The target is an ANTAR domain-containing protein, possibly just one domain of it. The binder, an antibody Fv, sits on a mostly helical site that includes a short loop and mixes charged and nonpolar side chains. Every structure and outcome here comes from computed predictions, not measurements.

Target sequence: MRQQEDSVHRIIALQQEVEQLKHAVVSHAVVDQAIGVVIAYAGVLPGTAWDVLKEVSQHTNTKLREVAEHIVQWPRCEWLPPEIRQALDSSVERHRHSPVPSGSVDAR

Starting binder: VH: QITLKESGPTLVKPTQTLTLTCTVSGFSLTDSNVNWIRQPPGKALEWLGVIQFRGGTNYNAAFMSRLTITKDNSKNQVVLTMNNMDPVDTATYYCARLGDEYGGDDLYYWGQGTLVTVSS VL: DIQMTQSPSSLSASVGDRVTITCKASQDVRYFLAWYQQKPGKAPKLLIYDASIRATGVPDRFSGSGYGTDFTFTISSLQPEDIATYFCQQDRTFRSTFGQGTKLEIK

Modelled complex:
């Protein structure tokens, strides 16, 4: 009993420390990294991936950096919060059914 | 160089509607959220609301019945409208980016603020 | 909304003293916490963002720590120019909230 309670408190403390270390490692670049993950997942241009992230952030009422953190971790953890996953897939599908603007020369 | 600048009347009579404009430079309103914050003289900061990069808004519940935030992305302008002004609404009004887009201190920018006095 | 409870509300200290100010969030804000310095008649100046990261150009005597709900701001050796009011701000939600402020004076 006591050892299980100590282990739970230790796990919670370690989880908090992991979150701080993730922040220190992925500071300024996390949104750009998440754009890359969305490009890879959906086969879309970078500008479209950016629009997808903004849509997910607004639809889930979740800060863009927090959405991005989840998306960057997704390939390693093989998990994405269900509401974020659903918003992501819905946003990607809307962009697949949208006409591509004529004459677009958007970034790679 | 990123700037935000508040403009509008400095004196408003009770019951009138206040309209303030935040003119931004050095960034796109399609990539940033813009907040309005006020500070009554000698008192703490009060968050009023935000307009998000895709146009969604969130308002402080204490003000939402008389507060509207709109924007025009092509004019680089965010507009605060506050109905039925009262002398207790006398404050310095700021528009600001608060760090919610990308990480780093380059996301935090405040306008210089504009003092609005509400009196007869 | 997330309430930010800041303490103390005022503080008097001598040059060279270590000063500590705390903020407590009513809900988990993770690392989405900033600290500001505000001098009379001026807009707030960012000192610390993401709970513990010093903003560019901020002296190393200023520091922040914490995660989740309990946050601490420290001035390791108070200087005369540090007379100001200090605020915390949570920024985890689209509905930012500020602490009440701590007025810092020199004895």
């Amino acid at each position: 009993m006591r050892q299980q309670e100590d282990s739970v408190h230790r796990i919670i403390a370690l989880q908090q420390e992991v979150e701080q270390l993730k922040h220190a490692v992925v500071s300024h670049a996390v949104v750009d990294q998440a754009i890359g993950v969305v490009i890879a997942y959906a086969g879309v241009l970078p500008g479209t991936a950016w629009d997808v992230l903004k849509e997910v952030s607004q639809h889930t009422n979740t800060k863009l950096r927090e959405v991005a953190e989840h998306i960057v971790q997704w390939p390693r953890c093989e998990w994405l919060p269900p509401e974020i996953r659903q918003a992501l897939d819905s946003s990607v599908e809307r962009h697949r059914h949208s006409p591509v603007p004529s004459g677009s020369v958007d970034a790679r | 160089q990123i700037t935000l600048k508040e403009s509008g009347p400095t004196l408003v009579k009770p019951t009138q509607t206040l309209t303030l404009t935040c003119t931004v430079s050095g960034f796109s309103l399609t990539d940033s959220n813009v907040n309005w914050i006020r500070q009554p003289p000698g008192k703490a900061l009060e968050w009023l609301g935000v307009i998000q990069f895709r146009g969604g808004t969130n308002y402080n519940a204490a003000f939402m019945s008389r507060l509207t935030i709109t924007k025009d992305n092509s004019k680089n302008q965010v507009v605060l409208t506050m109905n039925n002004m009262d002398p207790v609404d006398t404050a310095t009004y700021y528009c600001a980016r608060l760090g919610d887009e990308y990480g780093g201190d380059d996301l935090y920018y405040w306008g210089q603020g504009t003092l609005v006095t509400v009196s007869s | 909304d997330i309430q930010m409870t800041q303490s103390p509300s005022s503080l008097s200290a001598s040059v060279g003293d270590r000063v500590t100010i705390t903020c407590k969030a009513s809900q988990d804000v993770r690392y989405f916490l900033a600290w500001y310095q505000q001098k009379p008649g001026k807009a707030p100046k960012l000192l610390i963002y993401d709970a513990s990261i010093r903003a560019t150009g901020v002296p190393d005597r200023f520091s922040g720590s914490g995660y989740g709900t309990d946050f601490t701001f420290t001035i390791s050796s108070l200087q005369p120019e540090d007379i100001a009011t200090y605020f915390c701000q949570q920024d985890r939600t689209f509905r930012s909230t500020f602490g009440q402020g701590t007025k810092l004076e020199i004895k």

Numbering runs sequentially along each chain, without an antibody numbering scheme. Each variant is made from the template, meaning the best design so far, and its mutations carry forward only if it improves on that template.

The first variant changes heavy-chain Tyr102 to Ser and light-chain Asp91 to Tyr. Tyr102 rests against target Val31 and Trp50, while Asp91 holds target Lys63 through a salt bridge and a backbone hydrogen bond. With these mutations, the binder is predicted to grip the target far worse. No reliable pose emerges. Losing either the aromatic packing or the charge pair could be responsible.

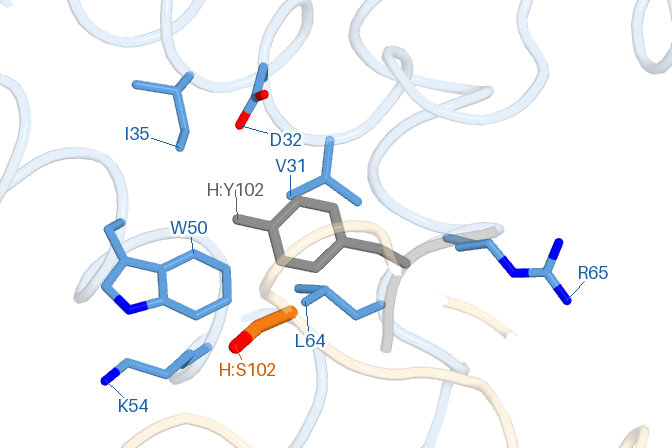
Heavy-chain Tyr102 to Ser, overlaid on the template's pose, with the old side chain gray, the new one orange and target residues, including Val31 and Trp50, blue. Each close-up shows one of several predicted models, with close polar atoms joined by dashes; a bond that most other predictions lack is treated as absent in the text.

Heavy-chain Ser32 to Ala alters a residue with no consistent target contact. Versus the template, it is predicted to bind about equally well. Alanine makes no lasting contact either, so the hydroxyl appears dispensable.

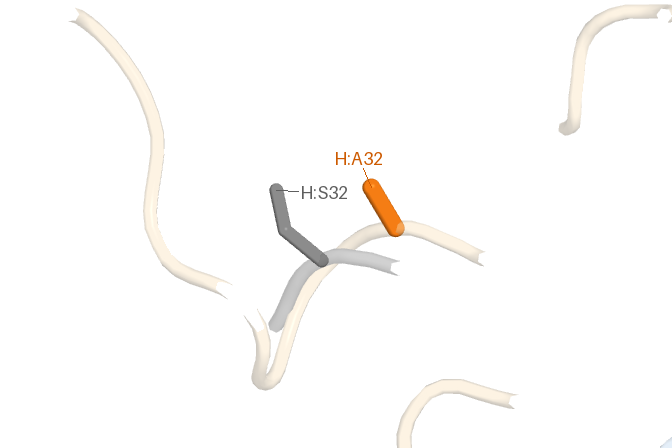
Heavy-chain Ser32 to Ala, with no target residue near enough to draw.

Heavy-chain Tyr102 to Ala comes with light-chain Arg92 to Gly. The tyrosine lies against target Val31 and Trp50, and the arginine pairs with target Glu66. Our model suggests that the mutations greatly hinder recognition. The binder cannot be placed with confidence. Both variants lacking Tyr102 fare badly, which points toward its ring, although neither isolates it.

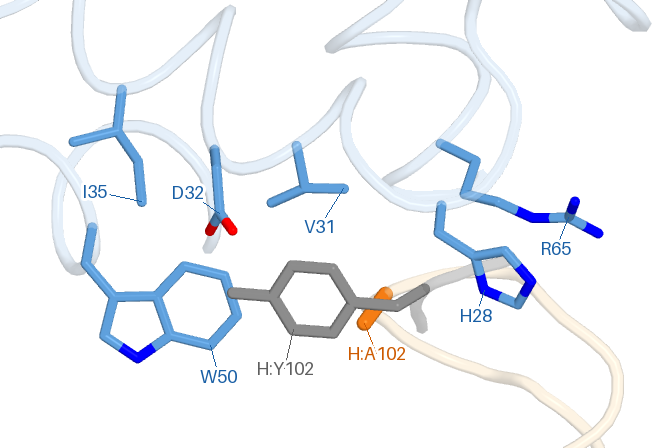
Heavy-chain Tyr102 to Ala, overlaid on the template's pose near target His28, Val31 and Trp50.

Light-chain Phe94 to Asn replaces a ring covering the target loop at Asn61, Thr62 and Lys63. There is reason to expect that binding becomes neither stronger nor weaker. Asparagine makes a backbone hydrogen bond with target Asn61, while heavy-chain Asp100 and Tyr102 lose their packing against target Lys63 and Trp50, respectively. The new polar contact may offset the lost packing.

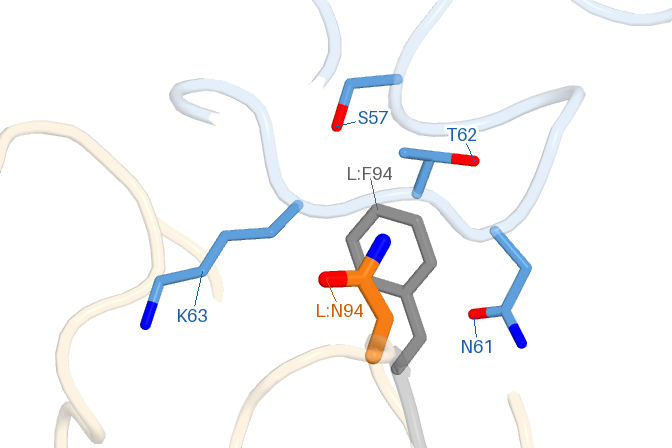
Light-chain Phe94 to Asn beside target Asn61, Thr62 and Lys63, with the template overlaid on the new pose.

Heavy-chain Asp31 to Asn neutralizes a residue that hydrogen-bonds to target Trp50 and forms a salt bridge with target Lys54. With this mutation, the modelled grip is about the same. Asparagine hydrogen-bonds to that lysine, though contacts elsewhere with target Lys63 and His23 drop away. A neutral polar partner seems sufficient here.

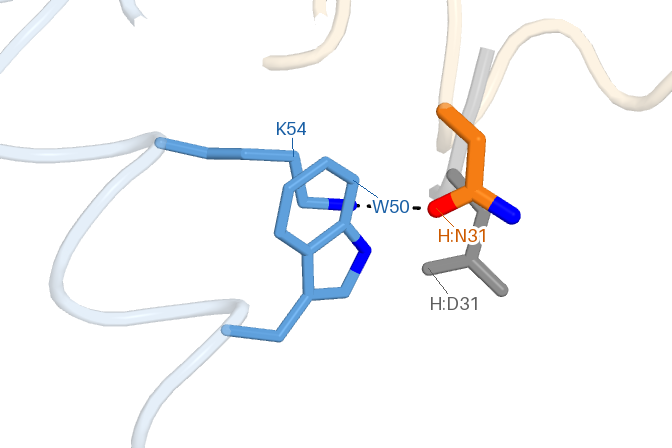
Heavy-chain Asp31 to Asn beside target Trp50 and Lys54.

The next variant combines heavy-chain Arg54 to Phe and Glu101 to Val. The arginine lies along target Lys54 and Glu55, pairing with the latter's charge, and Glu101 only grazes target Val31, Leu64 and Arg65. Versus the template, predicted binding is worse. Phenylalanine meets target Gln58, valine makes little contact, and heavy-chain Thr30 and Asp31 lose their bonds to target Lys54. The rigid ring may unsettle those neighbors, but its effect is not isolated.

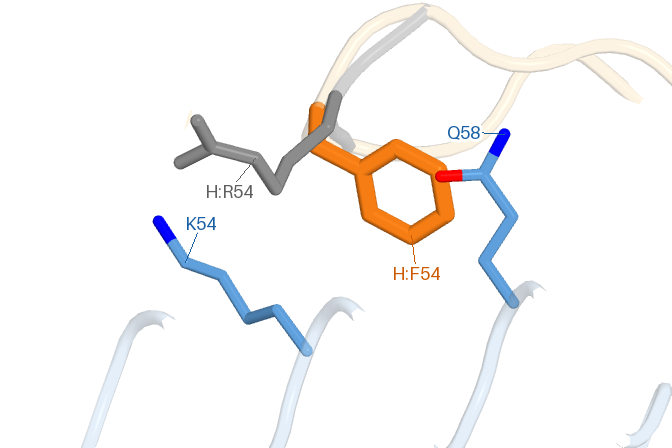
Heavy-chain Arg54 to Phe near target Lys54 and Gln58, with the template overlaid on the new pose.

Heavy-chain Arg54 to Leu replaces the same arginine, which lies against target Lys54 and bridges to Glu55. Our model suggests that this enhances recognition, and the variant becomes the template. Leucine nestles against target Lys54, Glu55 and Gln58, and both it and heavy-chain Gly56 make backbone hydrogen bonds with that glutamine. Long polar side chains have nonpolar stems, and a close fit against these apparently outweighs the lost salt bridge.

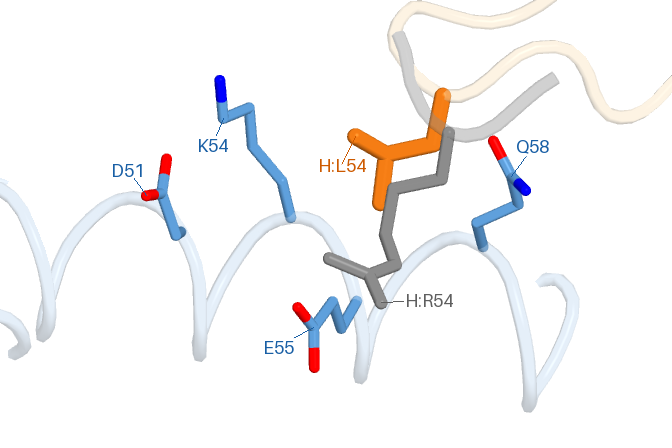
Heavy-chain Arg54 to Leu among target Lys54, Glu55 and Gln58.

On the light chain, Tyr31 to Asn accompanies Arg54 to Phe. The tyrosine touches target His23 and hydrogen-bonds to Glu69, while the arginine just reaches target Gln20. Binding is expected to be neither stronger nor weaker. Asparagine has no lasting contact, but the new phenylalanine rests on target Gln20 and light-chain Phe32 meets target Arg65. Gains and losses may cancel.

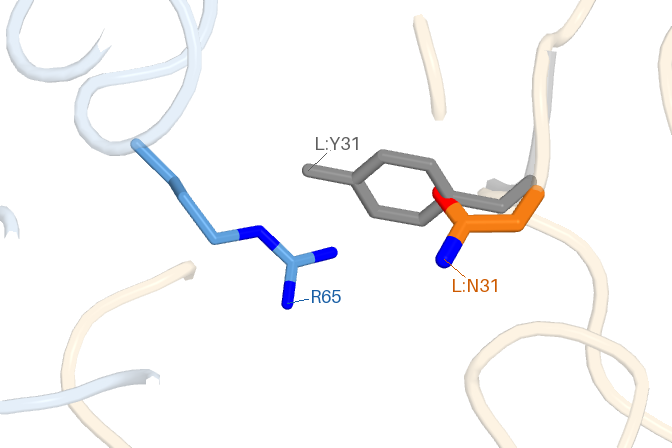
Light-chain Tyr31 to Asn near target Arg65, with the template overlaid on the new pose.

Heavy-chain Glu101 to Val now appears alone, replacing the glutamate that skims target Val31, Leu64 and Arg65. With it, the binder is predicted to grip about as well as before. Valine settles against target Leu64, but heavy-chain Tyr102 loses its packing with target Trp50, as does light-chain Phe32 with target Lys63. This looks like an even trade.

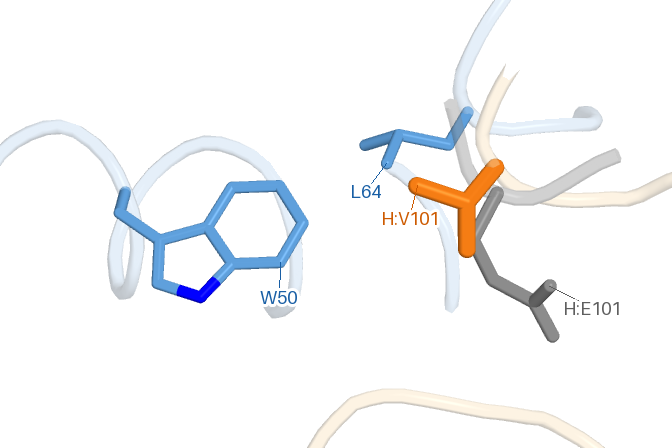
Heavy-chain Glu101 to Val near target Trp50 and Leu64.

Light-chain Arg30 to Ser is paired with light-chain Ser52 to Thr. Arg30 forms salt bridges with target Glu66 and Glu69, whereas Ser52 has no regular partner. Compared with the template, computed binding is worse. The new serine loses hold of the target, threonine only brushes target Gln20, and light-chain Tyr31 gains contact with target Arg65. Removing a positive charge from the acidic patch is a plausible cause, though the mutations are not separated.

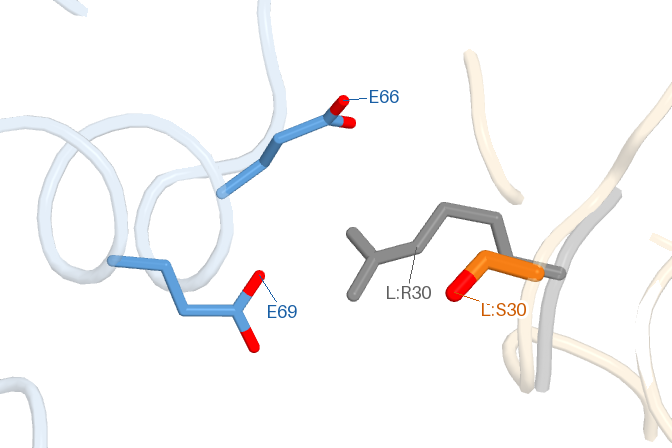
Light-chain Arg30 to Ser beside target Glu66 and Glu69.

Heavy-chain Gln52 to Phe comes with heavy-chain Gly103 to Tyr. The glutamine leans on target Gln58, and the glycine lightly touches target His28 and Arg65. Our model suggests that the pair hinders recognition. Phenylalanine keeps the Gln58 contact and tyrosine merely grazes His28, while heavy-chain Thr30 and Asp31 lose hydrogen bonds to target Lys54 and Trp50, respectively. The extra bulk may disturb existing contacts while adding little.

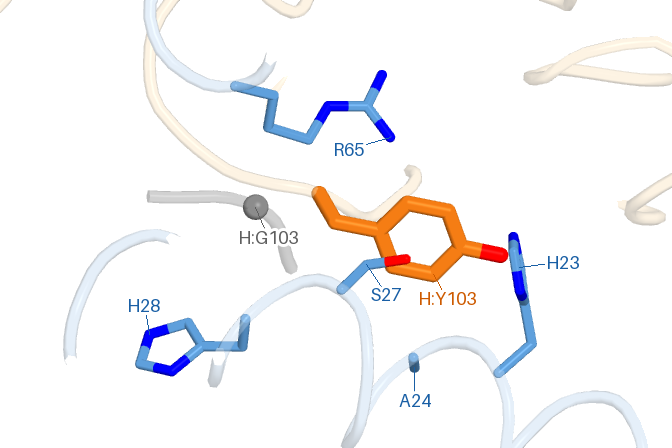
Heavy-chain Gly103 to Tyr near target Ser27, His28 and Arg65.

Light-chain Arg92 to Gln neutralizes a salt-bridge partner of target Glu66. There is reason to expect weaker binding. Glutamine only brushes target Asn61, Lys63 and Glu66, and heavy-chain Asp100 loses its packing against that lysine. These losses may matter in this template, without implying that the position always needs a positive charge.

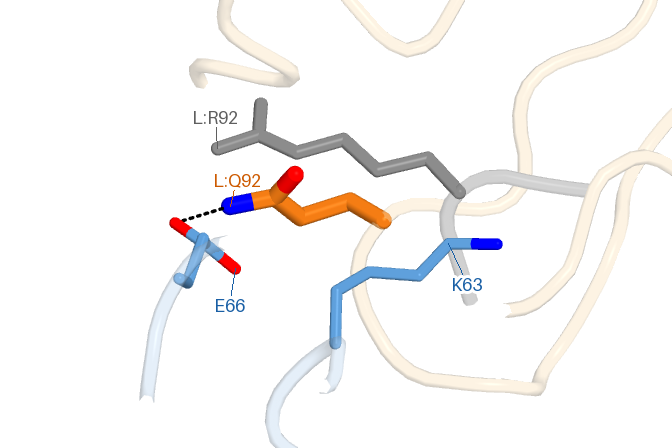
Light-chain Arg92 to Gln beside target Lys63 and Glu66.

Another variant joins heavy-chain Asn58 to Gln with heavy-chain Glu101 to Val. Both old residues make only glancing contact, the asparagine with target Asn61 and the glutamate with target Val31, Leu64 and Arg65. With these mutations, the binder is predicted to grip better, and both enter the template. Glutamine hydrogen-bonds to Asn61 and valine sits against Leu64, although some contacts disappear, including the bond from heavy-chain Gly56 to target Gln58. Since valine alone makes little difference, glutamine's longer reach probably supplies the gain, by itself or together with valine.

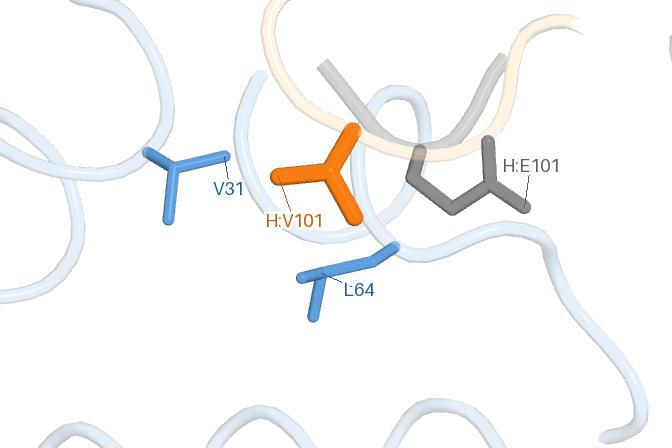
Heavy-chain Glu101 to Val near target Val31 and Leu64.

Heavy-chain Gln52 to Met and Leu54 to Phe both alter residues touching target Gln58. The leucine also has a backbone hydrogen bond there and lies against target Lys54 and Glu55. Versus the template, this variant is predicted to bind far worse. Both new side chains meet target Gln58, but the binder shifts. Heavy-chain Tyr102 gains contacts, while heavy-chain Thr30 and Asp31 lose theirs with target Lys54 and Trp50, respectively. Both variants with phenylalanine at heavy-chain 54 disturb these neighbors, suggesting a poor fit, though neither tests it alone.

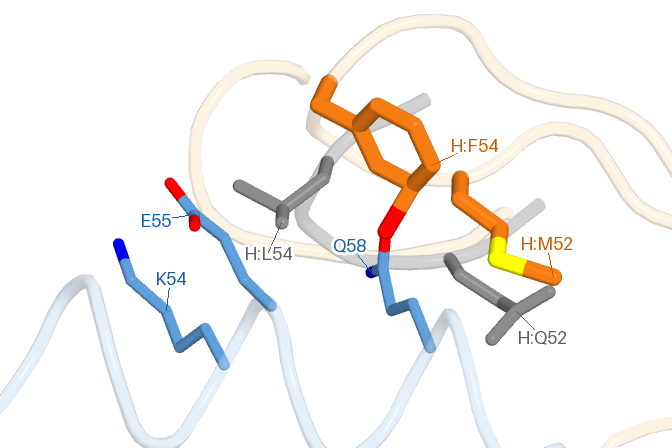
Heavy-chain Leu54 to Phe and Gln52 to Met near target Lys54, Glu55 and Gln58.

Heavy-chain Leu107 to Asp accompanies light-chain Arg92 to Lys. The leucine has no consistent target contact, and the arginine pairs with target Glu66. Our model suggests enhanced recognition, so this becomes the template. Lysine keeps the salt bridge, and aspartate still has no regular partner. Nearby, heavy-chain Val101 gains a backbone-to-backbone hydrogen bond with target Arg65, heavy-chain Tyr102 meets target His28, and heavy-chain Asp105 hydrogen-bonds to target His23. Asp107 might reshape its loop, but neither mutation can be credited separately.

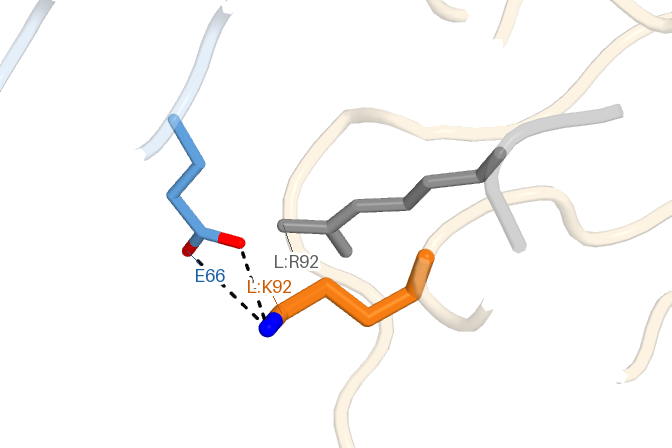
Light-chain Arg92 to Lys beside target Glu66.

Heavy-chain Asp105 to Thr changes a residue that rests against target His23 and hydrogen-bonds to it. There is reason to expect little change in binding strength. Threonine loses that contact, but heavy-chain Gly99 and light-chain Phe32 engage target Arg65, and light-chain Asp91 moves its salt bridge there from target Lys63. This rearrangement may compensate.

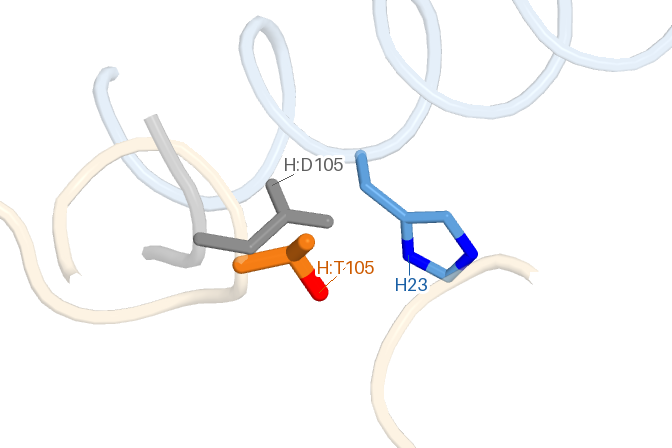
Heavy-chain Asp105 to Thr beside target His23.

Light-chain Lys92 to Glu reverses the charge paired with target Glu66. With this mutation, the predicted grip stays about the same. Glutamate only skims target Lys63 and Glu66, and light-chain Arg30 loses its bridge to target Glu69, while heavy-chain Gly99 and light-chain Phe32 gain contacts with target Arg65. The contacts do not fully explain why this template tolerates glutamate when the earlier one suffers with glutamine.

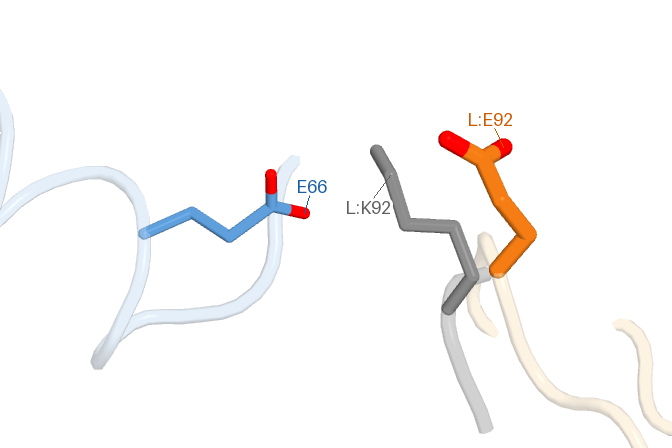
Light-chain Lys92 to Glu beside target Glu66.

The best design overall carries heavy-chain Arg54 to Leu, Asn58 to Gln, Glu101 to Val and Leu107 to Asp, plus light-chain Arg92 to Lys. It has a confidently modelled interface and is predicted to bind far better than the starting binder.

Its sequence: VH: QITLKESGPTLVKPTQTLTLTCTVSGFSLTDSNVNWIRQPPGKALEWLGVIQFLGGTQYNAAFMSRLTITKDNSKNQVVLTMNNMDPVDTATYYCARLGDVYGGDDDYYWGQGTLVTVSS VL: DIQMTQSPSSLSASVGDRVTITCKASQDVRYFLAWYQQKPGKAPKLLIYDASIRATGVPDRFSGSGYGTDFTFTISSLQPEDIATYFCQQDKTFRSTFGQGTKLEIK

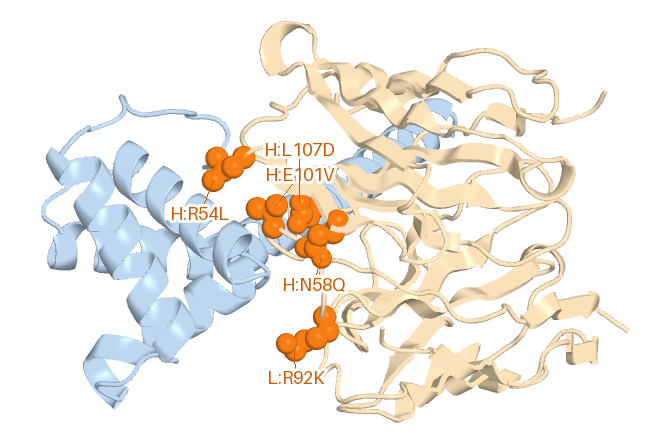
The whole final complex, with the target pale blue, the binder pale orange and side chains that differ from the start as orange spheres.

Against this target, the predictions favor moderately sized nonpolar side chains surrounded by polar contacts. The clearest preference is leucine at heavy-chain 54, against target Lys54, Glu55 and Gln58. Heavy-chain Gln58 and Val101 are favored together, reaching target Asn61 and Leu64. The ring of heavy-chain Tyr102 appears worth keeping beside target Val31 and His28, as does a hydrogen-bonding residue at heavy-chain 31 for target Lys54. Heavy-chain Asp107, introduced with light-chain Lys92, may help indirectly.

On the light chain, the favored design matches charges: Arg30 faces target Glu66 and Glu69, Asp50 faces target Arg65, and Asp91 faces target Lys63, though none is tested alone. The value of a positive charge at light-chain 92 seems to depend on the template, while light-chain 94 and heavy-chain 105 tolerate the polar replacements tried. The predictions disfavor variants that strip away heavy-chain Tyr102 or light-chain Arg30, or add aromatic bulk at heavy-chain 52, 54 or 103, with the caution that each of these warnings rests on paired mutations.